Client: My starting design is a 77-residue minibinder against an Nmd3 N-terminal domain-containing protein from a Candidatus Woesearchaeota archaeon. How does it sit?

Target sequence: MPSSSRSSKPLSKALTYRYKPPGDKHENYFEAKLQLRPYDESMIRFAIDQIDNNNKVRIAKVVELKTGVDFYLSSRKFAAMMGKKLKKKFPGGKVLVTKTLFGQNKQTSKIIYRVTVLFRLN

Starting binder: SEEEEIERIIERIRREYPGASPLFQIFLERVLQRIPEAKNLEAARALYEALRAAPNFQEMINVAWEAYREMRAEEQQ

Modelled complex:
């Protein structure tokens, strides 16, 4: 999260090309974190291929580490499914799913949960 | 033509940014594949300028990822 924790600040001159009008500011919203360990190109490519093939999931943020990659995703269901797909594609790996408390909606008092799916190969 | 200019910009990006990490390469290649399909010269120019302006490697990754995210958003309807 340190270098790309949010996109509320516009990237300076990074991107100026046309896109849909502002009003769909859900690009920073996330419900899940998919953690891939270790840093492995095959796992990363597979995960991104699956994200690309799903029209409804968004990546809110990506964190690259020496030890792996974290994808912050808009869908808990997708993250859980990715754990299963990764286990099937890379059968030596292990999936760990945890729930984390992210906060409470101040207007509704509802507890906000996020899911973390860790896939560790070897 | 605009198509030729787009291809020249893409070739320049590939030459000048041959990729330092698999994550960067994956995002960049996905974006570079889509720019000619969209015939979007403005997007090609903006990407190159953003990569040049990045002050370090982490910001280069952010540029590629943001470009990828915006193109996915445009295609998700």
């Amino acid at each position: 999260m340190p270098s790309s924790s949010r996109s509320s600040k516009p990237l300076s001159k990074a991107l100026t090309y046309r896109y849909k009008p502002p009003g769909d500011k859900h690009e920073n919203y996330f419900e899940a974190k998919l953690q891939l360990r270790p840093y492995d190109e095959s796992m990363i490519r597979f995960a991104i291929d699956q994200i690309d093939n799903n029209n409804k999931v968004r990546i809110a943020k990506v964190v690259e580490l020496k030890t792996g990659v974290d994808f912050y995703l808009s869908s808990r269901k997708f993250a859980a499914m990715m754990g299963k797909k990764l286990k099937k594609k890379f059968p030596g790996g292990k999936v760990l799913v945890t729930k984390t408390l992210f906060g409470q909606n101040k207007q509704t008092s509802k507890i906000i949960y996020r899911v973390t799916v860790l896939f560790r190969l070897n | 033509s605009e198509e030729e200019e787009i291809e020249r910009i893409i070739e320049r990006i590939r030459r000048e940014y041959p990729g330092a990490s698999p994550l960067f390469q994956i995002f960049l290649e996905r974006v570079l594949q889509r720019i000619p399909e969209a015939k979007n010269l403005e997007a090609a120019r903006a990407l190159y300028e953003a990569l040049r302006a990045a002050p370090n490697f982490q910001e280069m990754i952010n540029v590629a990822w943001e470009a990828y995210r915006e193109m996915r958003a445009e295609e998700q309807q």

Consultant: All structures and binding effects here are computed, with no experimental test behind them. The binder engages mainly through helices 2 and 4. On helix 2, P22, L23, I26 and F27 cover a largely hydrophobic target patch including Y39, I44, I48 and V62, while R30 pairs with target D49 and D52. On helix 4, W65 lies against the target's strand around A60, and R69, R72 and Q76 hydrogen-bond to target backbone.

Client: How does a mutant with R69K and Q76T do?

Consultant: It ranks worse than the start. R69 loses its hydrogen bonds to the backbone of target E27 and A60, and the lysine sits near the like-charged target R58. The shorter T76 no longer reaches target N55 and V57. Either loss on helix 4 could be responsible.

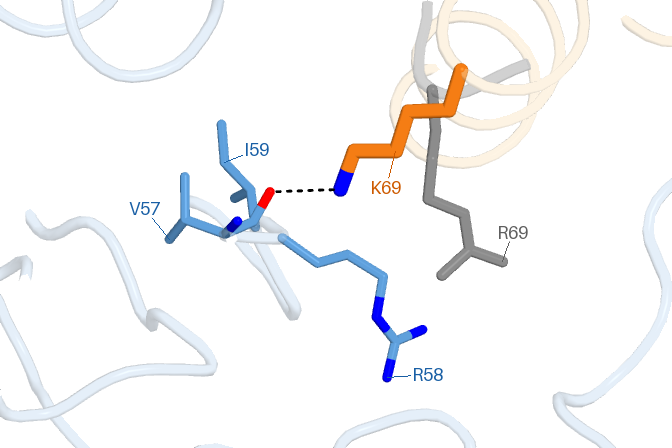
R69K beside target V57, R58 and I59, with the old side chain gray, the new one orange and target residues blue. Each close-up shows one of several predicted models, with close polar atoms joined by dashes; some don't hold up in repeat predictions, and the text doesn't count them.

Client: What about I26D with E59N?

Consultant: This also ranks worse than the start. I26 rests against target I44, R45 and I48, whereas aspartate offers only a salt bridge to R45, probably a poor trade for nonpolar contact. Binder position 59 has no steady target contact with either residue.

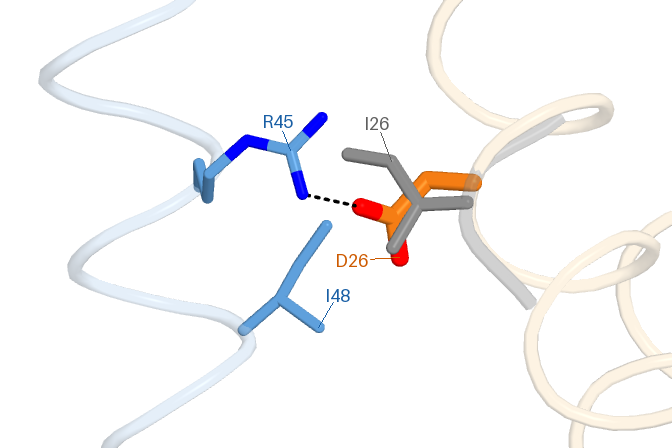
I26D with target R45 and I48.

Client: And P22E with E70K?

Consultant: The pair ranks worse, and no reliable pose emerges. Originally, P22 lies against target Y39 and E41, and E70 against target L15. A glutamate at 22 might be repelled by E41, but the new contacts are unknown.

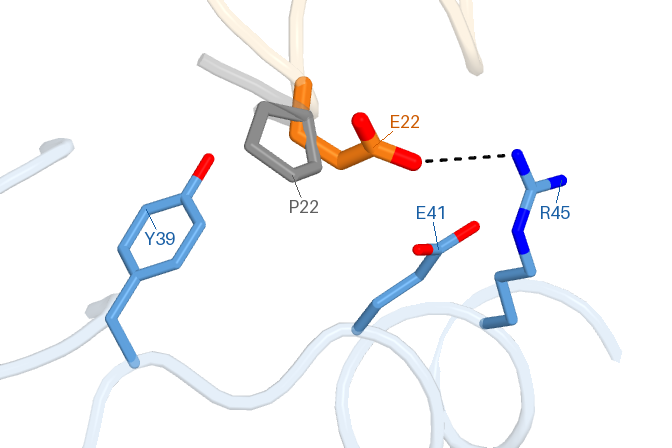
P22E with target Y39, E41 and R45.

Client: What happens with W65L and E70D?

Consultant: That mutant ranks better and becomes the best design so far. The smaller leucine keeps tryptophan's contacts with target I59 and V62, exchanging A60 for K61. D70 leaves target L15 for a salt bridge with target R18. As the binder shifts, its L23 reaches target F71, its Q58 bonds to the backbone of target V62, and its I61 meets target E64. Helix 4 may fit the strand more closely, though neither mutation can be credited alone.

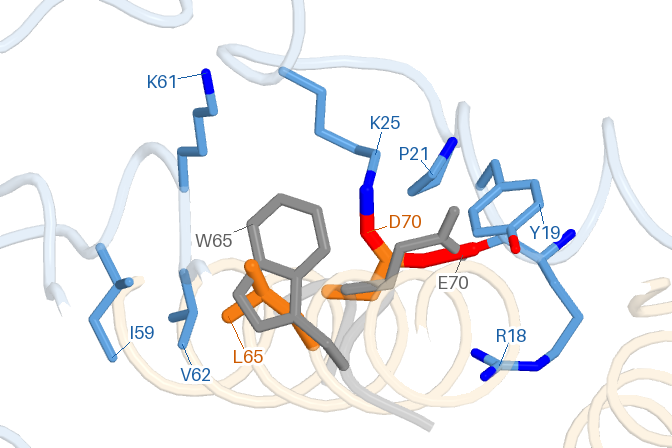
W65L and E70D with target residues including R18, I59, K61 and V62.

Client: Building on that, what does P22V do?

Consultant: It ranks worse. Valine keeps proline's contacts with target Y39 and E41, and adds target I44 and a backbone hydrogen bond to Y39. Those gains don't explain the drop; perhaps proline's rigidity helps shape the start of helix 2.

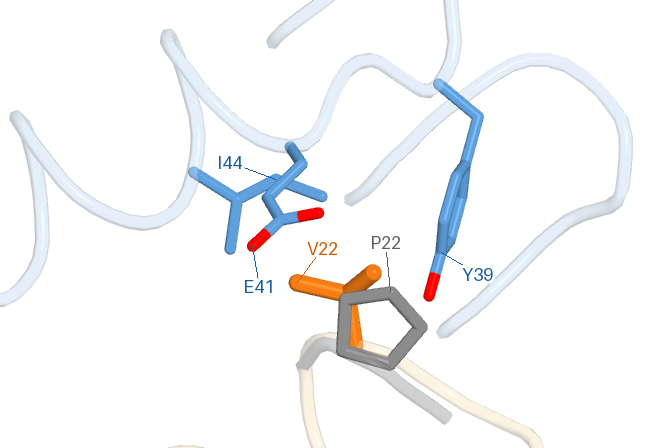
P22V with target Y39, E41 and I44.

Client: Suppose it is P22L, together with A46D?

Consultant: The mutant again ranks worse than the best design so far. Leucine also adds target I44, but the neighboring binder L23 loses its backbone hydrogen bond to target Y39. On helix 3, A46 only grazes target A14 and R18, and aspartate makes no steady contact. The result fits a preference for proline, although A46D may contribute.

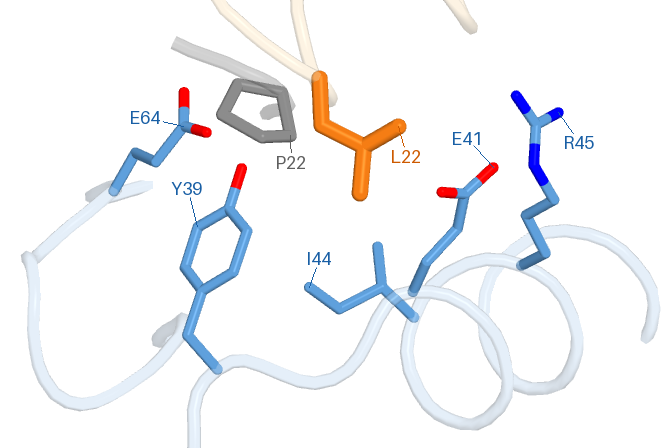
P22L with target Y39, E41, I44, R45 and E64.

Client: How do R30F and A43V fare?

Consultant: Together they rank worse. Phenylalanine lies against target I48 and D52 but cannot make arginine's salt bridges to target D49 and D52. On helix 3, position 43 goes from brushing target R18 to touching target L15. Losing the positive charge beside those acids is the likelier cost.

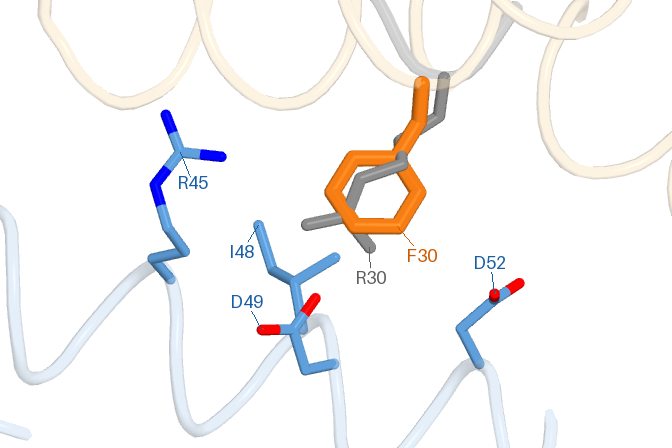
R30F with target R45, I48, D49 and D52.

Client: What about S21A and R52V?

Consultant: This one ranks far worse. Binder S21, in the loop before helix 2, hydrogen-bonds to target E64, which alanine's side chain cannot do. Binder R52, on helix 3, loses its bond to the backbone of target S5, and valine finds no lasting partner. Either change could matter.

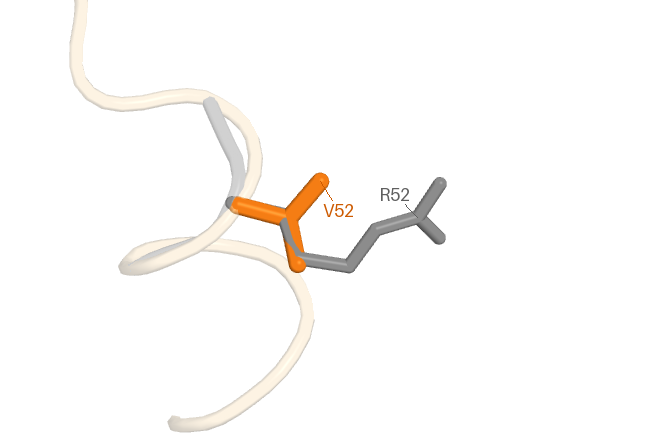
R52V on the binder, with no target residue close enough to draw.

Client: And R30K alone?

Consultant: It ranks better, making it the best design so far. Lysine keeps the salt bridges to target D49 and D52, packs against target I48 and D52, and lacks arginine's close approach to the positive target R45. It seems to satisfy the acids with less repulsion.

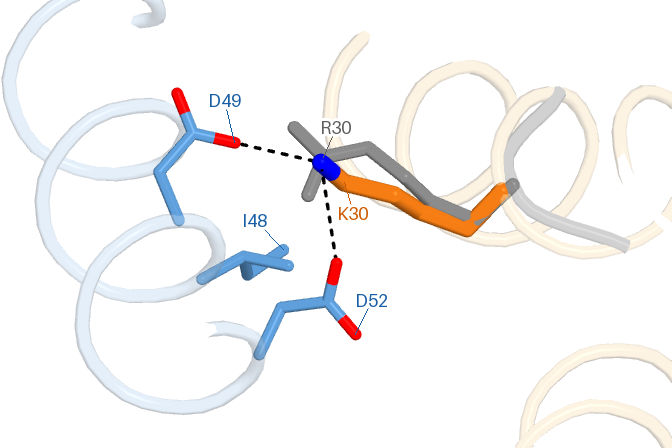
R30K with target I48, D49 and D52.

Client: With K30 in place, what does R72H do?

Consultant: That mutation ranks worse. Arginine bonds to the backbone of target N54 and V57, while histidine keeps only the N54 bond and leans on target D52. Binder R69 and Q76 also lose backbone bonds, to target E27 and N55 respectively. Arginine's reach probably helps hold this end of helix 4 against the target loop.

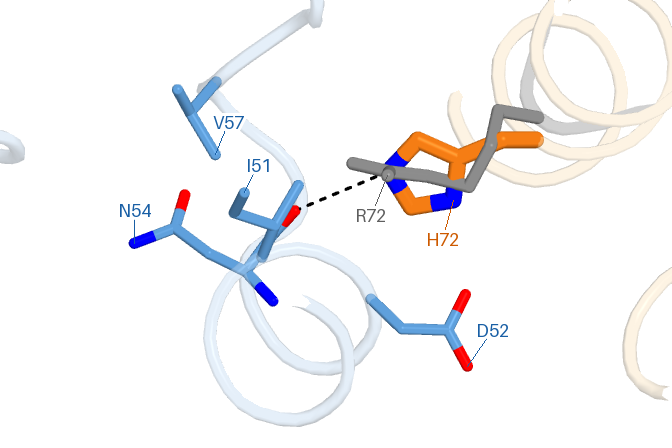
R72H with target I51, D52, N54 and V57.

Client: How about I26D paired with E42N?

Consultant: It ranks worse than the best design so far. Aspartate touches and pairs with target R45 but gives up isoleucine's contacts with target I44 and I48. Binder position 42 makes no steady target contact either way. Both mutants carrying D26 thus suggest that a salt bridge cannot replace the hydrophobic packing.

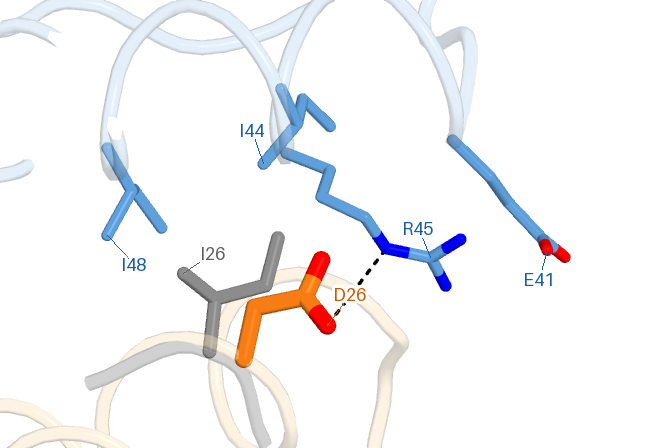
I26D with target E41, I44, R45 and I48.

Client: What do A50R and Y68F give?

Consultant: They give a mutant that ranks better and is now the best design so far. F68 still rests on target D52 but lacks tyrosine's hydrogen bond to it, and binder R72 gains a salt bridge with that aspartate. Removing the hydroxyl may leave room for a charged partner. Position 50, on helix 3, has no steady target contact before or after, yet an indirect contribution remains possible.

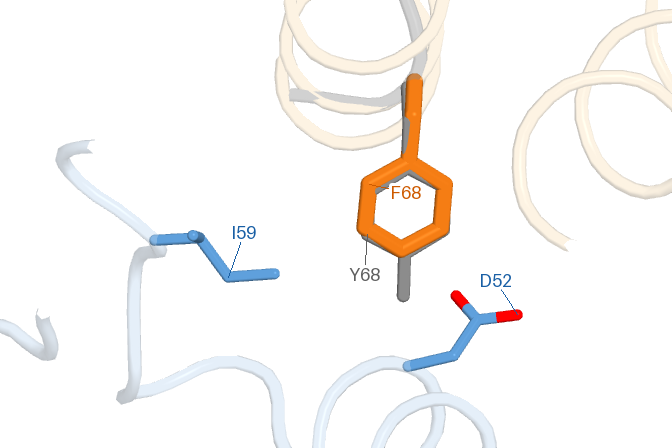
Y68F with target D52 and I59.

Client: From there, what about R52Q and F68Q?

Consultant: The combination ranks far worse. Q68 replaces the ring's packing on target D52 with a hydrogen bond, and binder R72 loses its salt bridge there. That echoes the tyrosine, suggesting that a hydrogen-bond donor at 68 competes with R72. Binder position 52 has no steady target contact here with either residue, but both mutants replacing it fall sharply, so it might support the binder's fold.

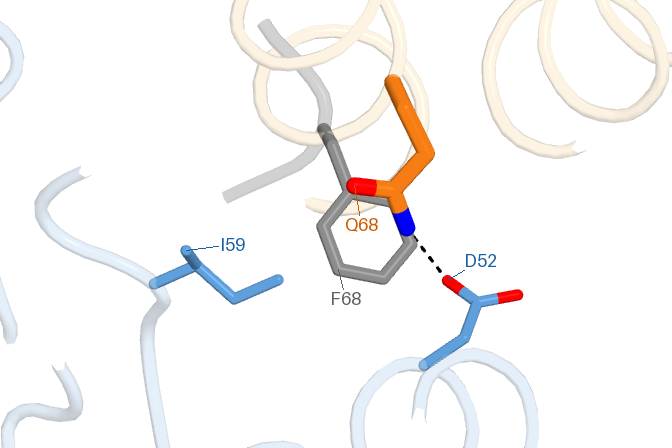
F68Q with target D52 and I59.

Client: How does I26M compare?

Consultant: Methionine ranks worse. It keeps isoleucine's contacts with target I44, R45 and I48 and adds E41, but binder L23 leaves target F71, and binder K30 stops packing against target I48 and D49. The longer side chain may unsettle its neighbors, so shape appears to matter as well as hydrophobicity.

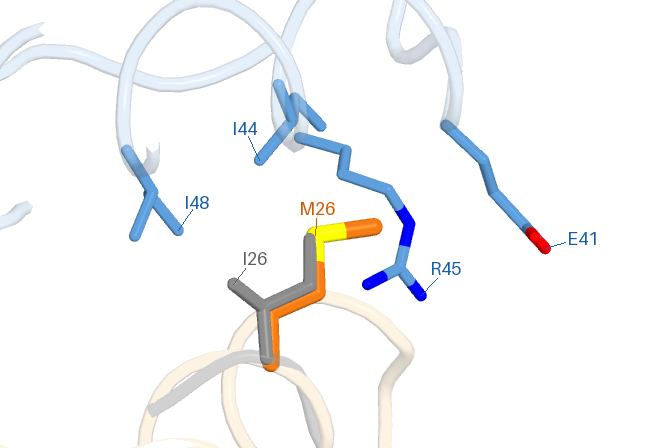
I26M with target E41, I44, R45 and I48.

Client: And E59Q?

Consultant: It ranks about the same, so E59 stays. Neither residue at this helix 4 position makes steady contact with the target. Binder R69 loses its packing on target R58, apparently at little cost.

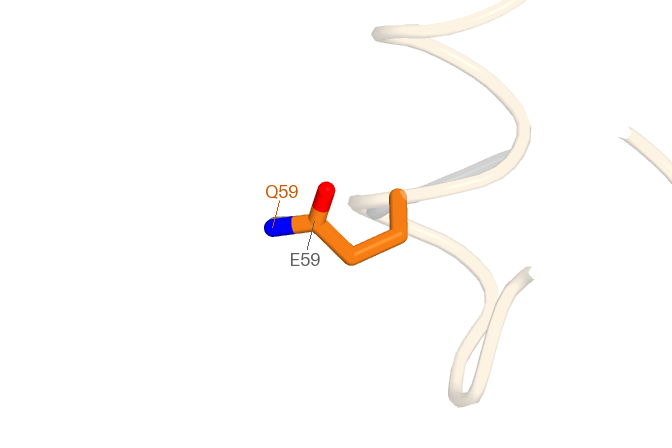
E59Q on the binder, with no target residue close enough to draw.

Client: What about L23Y with R69P?

Consultant: This mutant ranks far worse, and its placement on the target is too uncertain to read contacts from. L23 normally nestles among target V62, E64, V69 and F71, where tyrosine may be too bulky. R69 bonds to the backbone of target I59 and A60; proline cannot do that and tends to disrupt helices. Either could be enough.

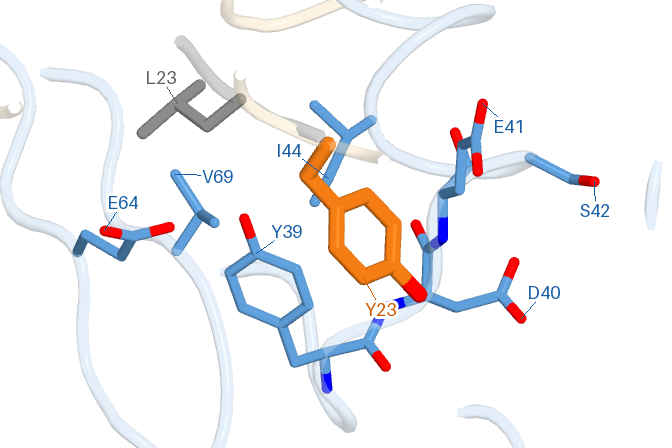
L23Y overlaid on the earlier design's pose, with target residues including Y39, I44, E64 and V69.

Client: Which design is best overall?

Consultant: The one carrying R30K, A50R, W65L, Y68F and E70D. It ranks far better than the start, and its interface is predicted with confidence.

Final binder: SEEEEIERIIERIRREYPGASPLFQIFLEKVLQRIPEAKNLEAARALYERLRAAPNFQEMINVALEAFRDMRAEEQQ

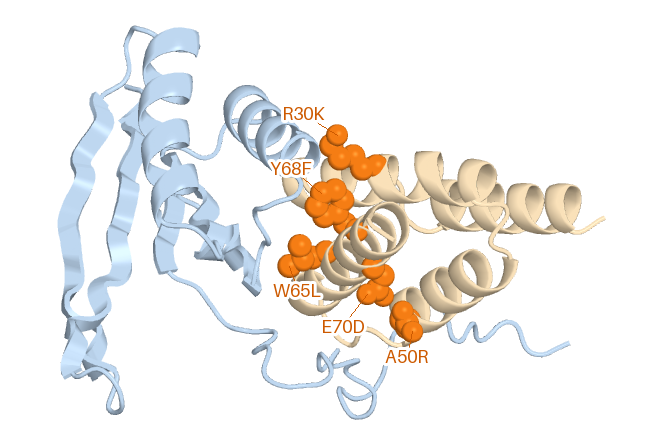
The final complex, with the target pale blue, the binder pale orange and side chains that differ from the start as orange spheres.

Client: So what does this target want from a binder?

Consultant: The predictions favor a hydrophobic center on helix 2: proline at 22, leucine at 23 and isoleucine at 26, alongside the untested F27, covering target Y39, I44, I48 and V62. Beside it, they favor lysine at 30 facing target D49 and D52. On helix 4, the preferred arrangement has leucine at 65 against the target strand, phenylalanine at 68 over target D52, and arginines at 69 and 72 reaching target backbone. Binder S21, R52, D70 and Q76 are worth retaining, although, like R69, L65, F68 and L23, they are only tested in paired mutations.

The predictions disfavor replacing P22, putting an acid or methionine at 26, and shortening R72. Paired mutants also caution against an uncharged residue at 30, a polar one at 68, a bulkier one at 23 and proline within helix 4. An added contact is no guarantee of stronger predicted binding, especially when it disturbs the contacts around it.